Client: My target is the CS domain of zebrafish very-long-chain (3R)-3-hydroxyacyl-CoA dehydratase: ALTPHVYWAQRHGEIYLRVEISDAQDLSIGVEENILQFRGQGHGAKGENEYEFSLEFLKPVKPEVKHKSTQRQVNITVRKQEEVWWNRLT

My starting design is a 64-residue minibinder: SRRFTLNVNGRRVTVDVEPYDEDEDDENVDITVTATEDDDGNILPDATTSSGKPYLVWQRVEDQ

Predicted starting complex, target first:
Amino acid sequence: ALTPHVYWAQRHGEIYLRVEISDAQDLSIGVEENILQFRGQGHGAKGENEYEFSLEFLKPVKPEVKHKSTQRQVNITVRKQEEVWWNRLT
Amino acid sequence: SRRFTLNVNGRRVTVDVEPYDEDEDDENVDITVTATEDDDGNILPDATTSSGKPYLVWQRVEDQ
Repeated sequence: ALTPHVYWAQRHGEIYLRVEISDAQDLSIGVEENILQFRGQGHGAKGENEYEFSLEFLKPVKPEVKHKSTQRQVNITVRKQEEVWWNRLT
Repeated sequence: SRRFTLNVNGRRVTVDVEPYDEDEDDENVDITVTATEDDDGNILPDATTSSGKPYLVWQRVEDQ
């Protein structure tokens, strides 16, 4: 599996991830112990492939994960356990 | 989204910003985008408007 391009942003209480895989299928996305694990099949930076990555969040997050696959990307939202600004993602 | 290029301690840093409300686009609002570097080398961007309207600042994960 290949590593996709990933972007992040935040609000006071939420972390957003943008995974650059279009028309993603067979998505497996979860958070356990503040570690997000992602796997999916689609069209990314190195063409049609299986893409995966994992990351450990800097601060505690809630385990509920929202995601949506679009024609351009997979959007992921995770809620922070404490509503504070983070200086970095990991 | 709108793309800004900043000079942070002699480095070019590119960030993408967009309004918190994806359906809202206020043409009369100036956006100020700044960034600083902390002691660990992390880039700390911020995007604000004169009206106080917040904007999301997107960074590449590997560029953190």

How does it sit?

Consultant: Its fifth strand and the following loop run along a target strand, with binder Q59 and V61 forming backbone hydrogen bonds to target W8 and V6. Binder L56 and W58 cover a patch around target A9 and Y16. Binder E18 forms a salt bridge with target R18, while binder Y20 and L44 meet target R11 and N87, respectively. All structures and outcomes here are computed, not measured.

Client: Suppose R60V and Q64Y are present. Is this a poorer binder?

Consultant: No, it is predicted to be about as good. V60 keeps target Y7 but loses the hydrogen bond to H5, while Y64 newly reaches target T3, P4, V6, F53 and L55. Loss and gain may cancel, and neither substitution is kept.

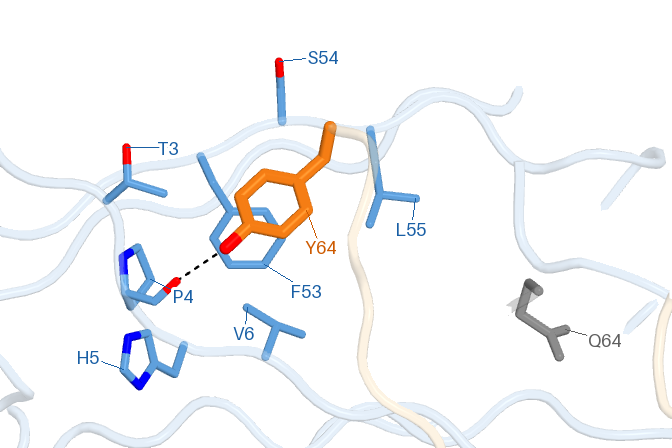
Q64Y near target V6, F53 and L55, with the old binder overlaid on the new pose, the old side chain gray, the new orange and target residues blue. Only one of the repeated predictions is pictured each time, with dashes for its possible hydrogen bonds; only those that persist from model to model count as bonds in the text.

Client: Would it bind better or worse after L56V and R60H?

Consultant: Worse, the prediction suggests. L56 ordinarily lies against target A9, R11 and Y16, and R60 against target H5 and Y7. Shorter side chains may fall short, but the variant has no reliable placement to confirm that.

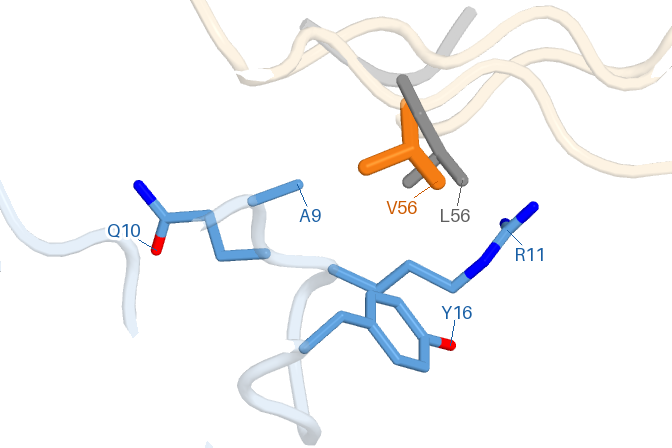
L56V beside target A9, R11 and Y16.

Client: Are N42R and Q59I likely to reinforce the interaction?

Consultant: No, they are expected to undermine it. N42 only grazes target N87 and R88, whereas Q59 pairs with the backbone of target W8. Isoleucine could in principle do likewise, and the uncertain pose leaves the cause open.

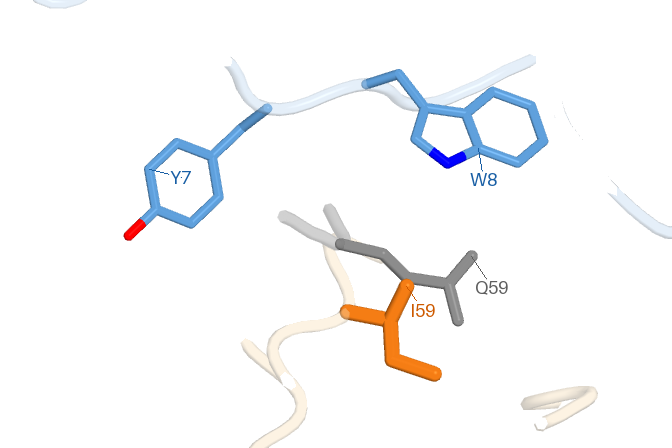
Q59I overlaid on the earlier pose, near target Y7 and W8.

Client: Do L56H and Q59L compromise binding?

Consultant: Yes, predicted binding suffers. Polar histidine may suit the target's A9 and Y16 patch less than leucine does, but the partner of target W8 changes too, and the new contacts are unresolved.

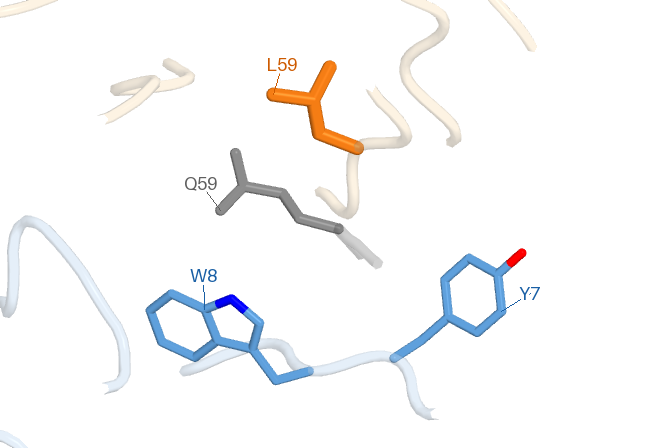
Q59L overlaid on the earlier pose, near target Y7 and W8.

Client: Suppose the next step is V57P with W58F. Is the binder poorer?

Consultant: Yes, it is modelled as poorer, with no dependable pose. V57 hardly meets the target, but proline lacks a backbone NH and may distort the strand that holds W58 against target Y7, Y16 and their neighbours.

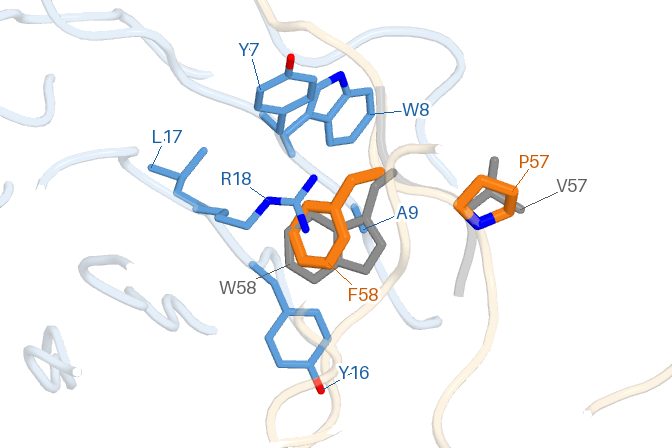
V57P and W58F near target Y7, W8, Y16 and R18.

Client: Is binding better or worse after L44I?

Consultant: Far better, by prediction, so this becomes the best design so far. Both side chains rest on target N87, but binder Q64 now also meets target R88 and hydrogen-bonds to the L89 backbone. Isoleucine branches closer to the backbone, which may adjust the seating and help the tail settle.

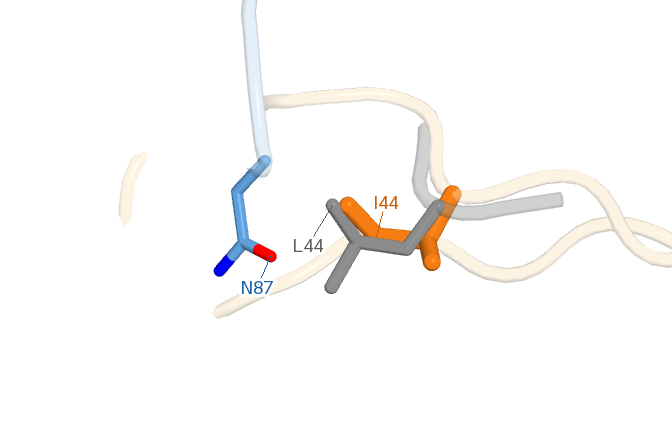
L44I beside target N87.

Client: Are N42Y and Q64D likely to strengthen that design's hold?

Consultant: No, the computed hold weakens. Y42 still touches target R88, but D64 gives up target W8, R88 and L89, perhaps because aspartate is too short. Binder D16 also loses its salt bridge to target R18.

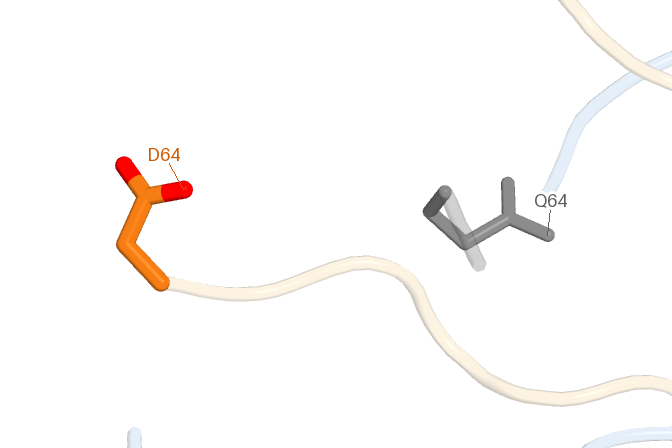
Q64D, with the old binder overlaid on the new pose.

Client: Do L56Y and Q59F compromise binding relative to the best design so far?

Consultant: Yes, severely, in the prediction. Two rings may crowd the strand where L56 meets target A9 and Y16 and Q59 meets target W8, though no trustworthy pose emerges to show it.

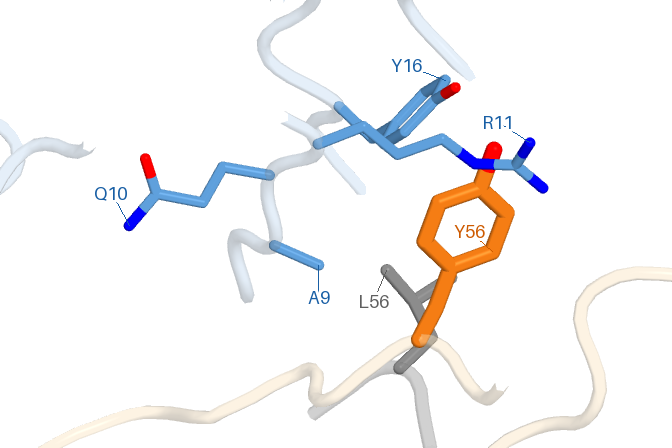
L56Y overlaid on the earlier pose, near target A9, R11 and Y16.

Client: Suppose it carries L56S and R60L. Does it become poorer?

Consultant: Yes, it is expected to be much poorer. S56 leaves target A9 and Y16 and merely brushes R11. L60 keeps target Y7 but loses H5, and binder Q64 slips off target R88. Lost nonpolar cover at position 56 plausibly contributes.

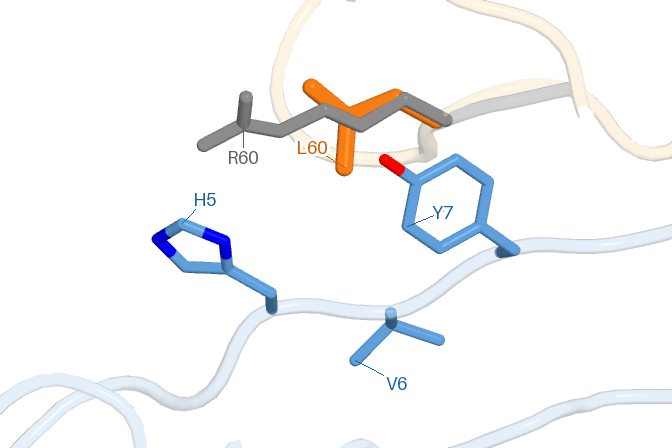
R60L beside target H5, V6 and Y7.

Client: Would it bind better or worse after D16H and W58F?

Consultant: Better, as modelled, and both are carried forward. Binder position 16 trades its salt bridge with target R18 for packing against Y7. F58 retains all of tryptophan's partners except target L17. Neither earns separate credit, but a smaller ring seems sufficient, which casts suspicion on proline in the earlier pairing.

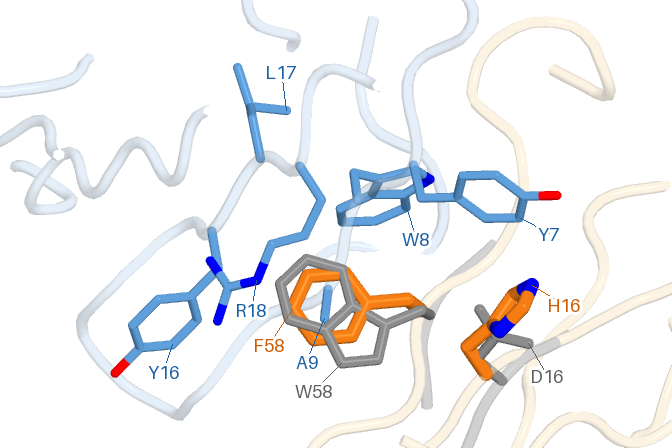
D16H and W58F near target Y7, Y16 and R18.

Client: Are D25P and D46S likely to reinforce the interaction?

Consultant: Yes, reinforcement is predicted, and both are kept. Neither position steadily touches the target before or after, so contacts don't explain it. A stiffer loop or less negative charge might help.

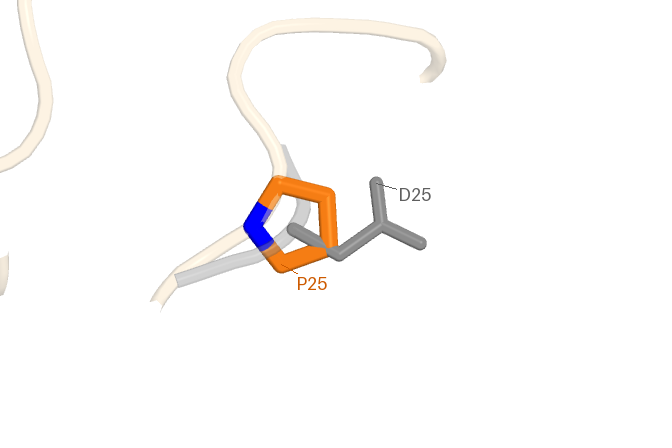
D25P in a binder loop.

Client: Do D38E and I43L compromise binding?

Consultant: Yes, computed binding falls sharply. D38 hydrogen-bonds to target N87, which the longer E38 only skims, and L43 loses an already faint contact there. Binder N42 swaps packing on target N87 for a hydrogen bond to its backbone, and binder D40 gains a salt bridge to target R88, apparently without compensating.

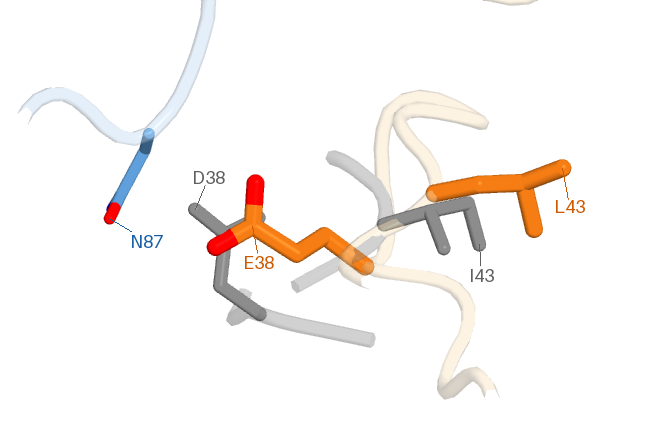
D38E and I43L near target N87.

Client: Suppose I44T and F58L are present. Is the binder poorer?

Consultant: Yes, poorer in the prediction. T44 scarcely reaches target N87, and L58 loses target Y16. Hydrogen bonds from binder Y20 and D38 also disappear, although L56 gains some packing. Both replacements may fill their sites less well.

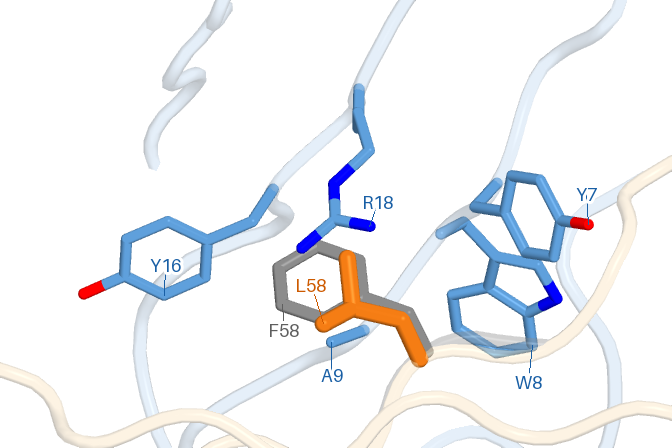
F58L near target Y7, Y16 and R18.

Client: Is binding better or worse after Q59F and V61F?

Consultant: Far worse, the prediction suggests, with no settled pose. The original residues pair with the backbone at target W8 and V6, so added bulk at either might disrupt that pairing.

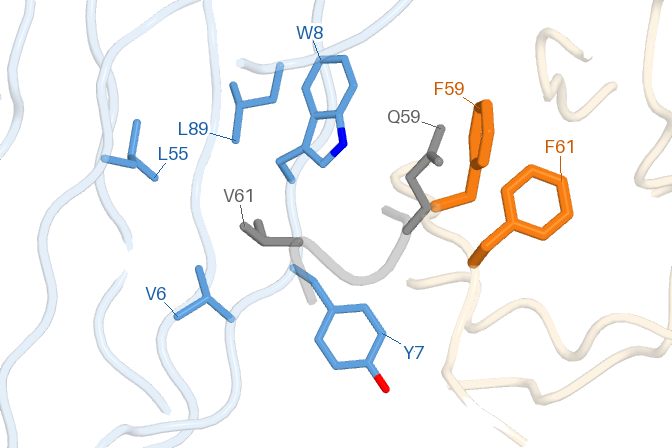
Q59F and V61F overlaid on the earlier pose, near target V6, W8 and L89.

Client: Is V61F alone likely to reinforce the interaction?

Consultant: No, it is expected to leave it as is, and isn't kept. F61 preserves the backbone bond to target V6 and contact with L89, exchanging target Y7 and W8 for L55 and T90. This tolerance implicates Q59F, alone or in combination, in the previous step.

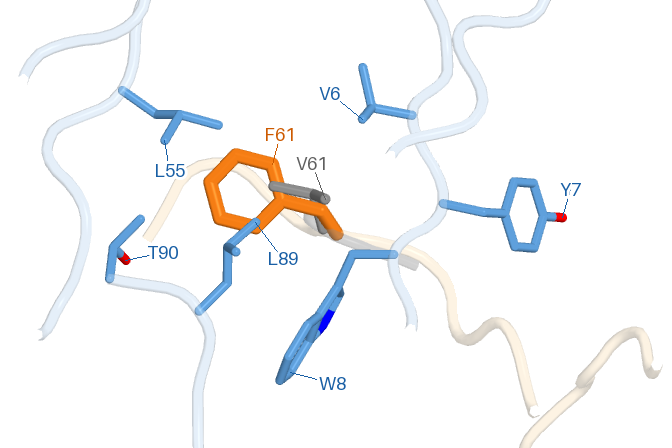
V61F near target V6, L55, L89 and T90.

Client: Does E62Q compromise binding?

Consultant: No, predicted binding matches the best design so far, which stays. Q62 loses glutamate's hydrogen bonds to target H5 and V6, and binder Q64 loses its bond to target L89. Binder R60 takes over at target H5, possibly compensating.

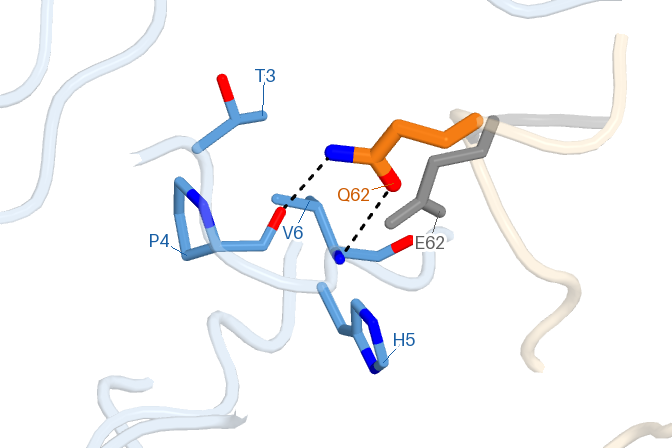
E62Q near target H5 and V6.

Client: Suppose it has Q59S and Q64F. Is it poorer?

Consultant: Yes, far poorer as computed. S59 keeps the backbone bond to target W8 but no longer packs against it. F64 leaves target W8, R88 and L89 for T3, V6 and F53, and binder E62 loses its bond to target H5. Uncovering target W8 may be costly.

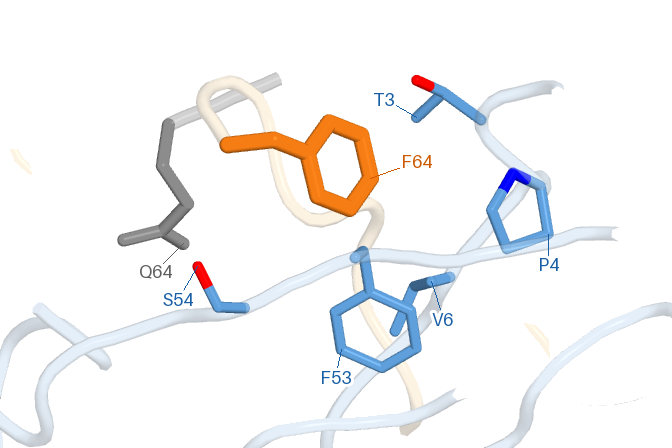
Q64F near target T3, V6 and F53, with the old binder overlaid on the new pose.

Client: Would it bind better or worse after L56R and V57F?

Consultant: Much worse, by prediction. Arginine puts charge where L56 meets target Y16, and phenylalanine adds bulk where V57 grazes target W8 and A9. Either could unseat the strand, but the pose is too uncertain to tell.

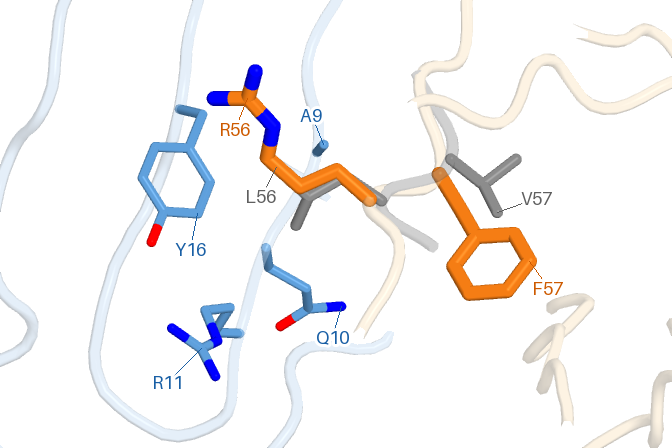
L56R and V57F near target A9, R11 and Y16.

Client: Are E27D and E62V likely to reinforce the interaction?

Consultant: No, it is modelled as about the same, and neither is kept. Binder position 27 has no steady contact either way. V62 loses the bonds to target H5 and V6 while binder R60 moves against H5, again suggesting those bonds are dispensable.

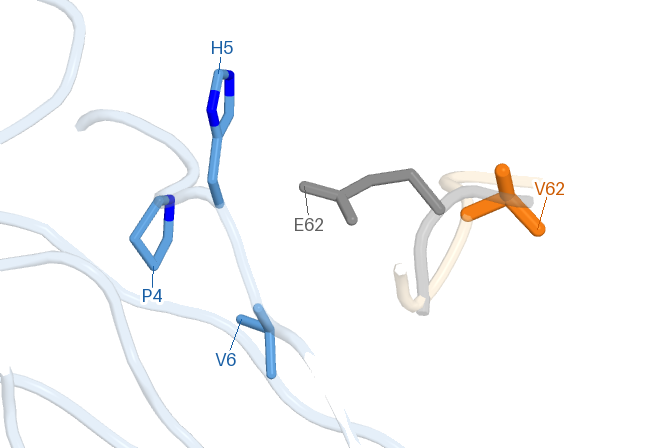
E62V near target P4, H5 and V6.

Client: Which design is best overall?

Consultant: The one with D16H, D25P, L44I, D46S and W58F, predicted to bind far better than the start, with a confidently modelled interface: SRRFTLNVNGRRVTVHVEPYDEDEPDENVDITVTATEDDDGNIIPSATTSSGKPYLVFQRVEDQ

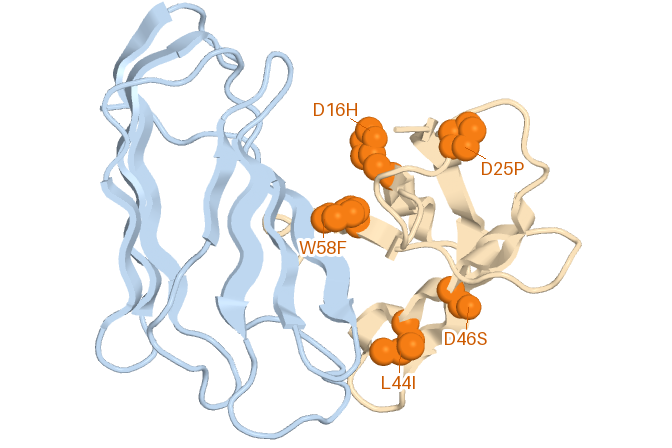
The final complex, with the target pale blue, the binder pale orange and side chains that differ from the start as orange spheres.

Client: What does this target want from a binder?

Consultant: The predictions favor backbone pairing with target W8 and V6, through glutamine at binder position 59 and valine or phenylalanine at 61. They favor leucine at 56 and an aromatic ring at 58 against target Y16, with binder H16, E18 and Y20 meeting target Y7, R18 and R11. Around target N87 to L89, they favor binder D38, N42, Q64 and especially I44, the only gain traced to a single substitution. Binder position 62 is forgiving.

They argue against proline within the pairing strand, replacing binder L56 or Q59, lengthening D38, or drawing Q64 away from target R88 and L89. Those warnings come from paired substitutions, so each is an inference.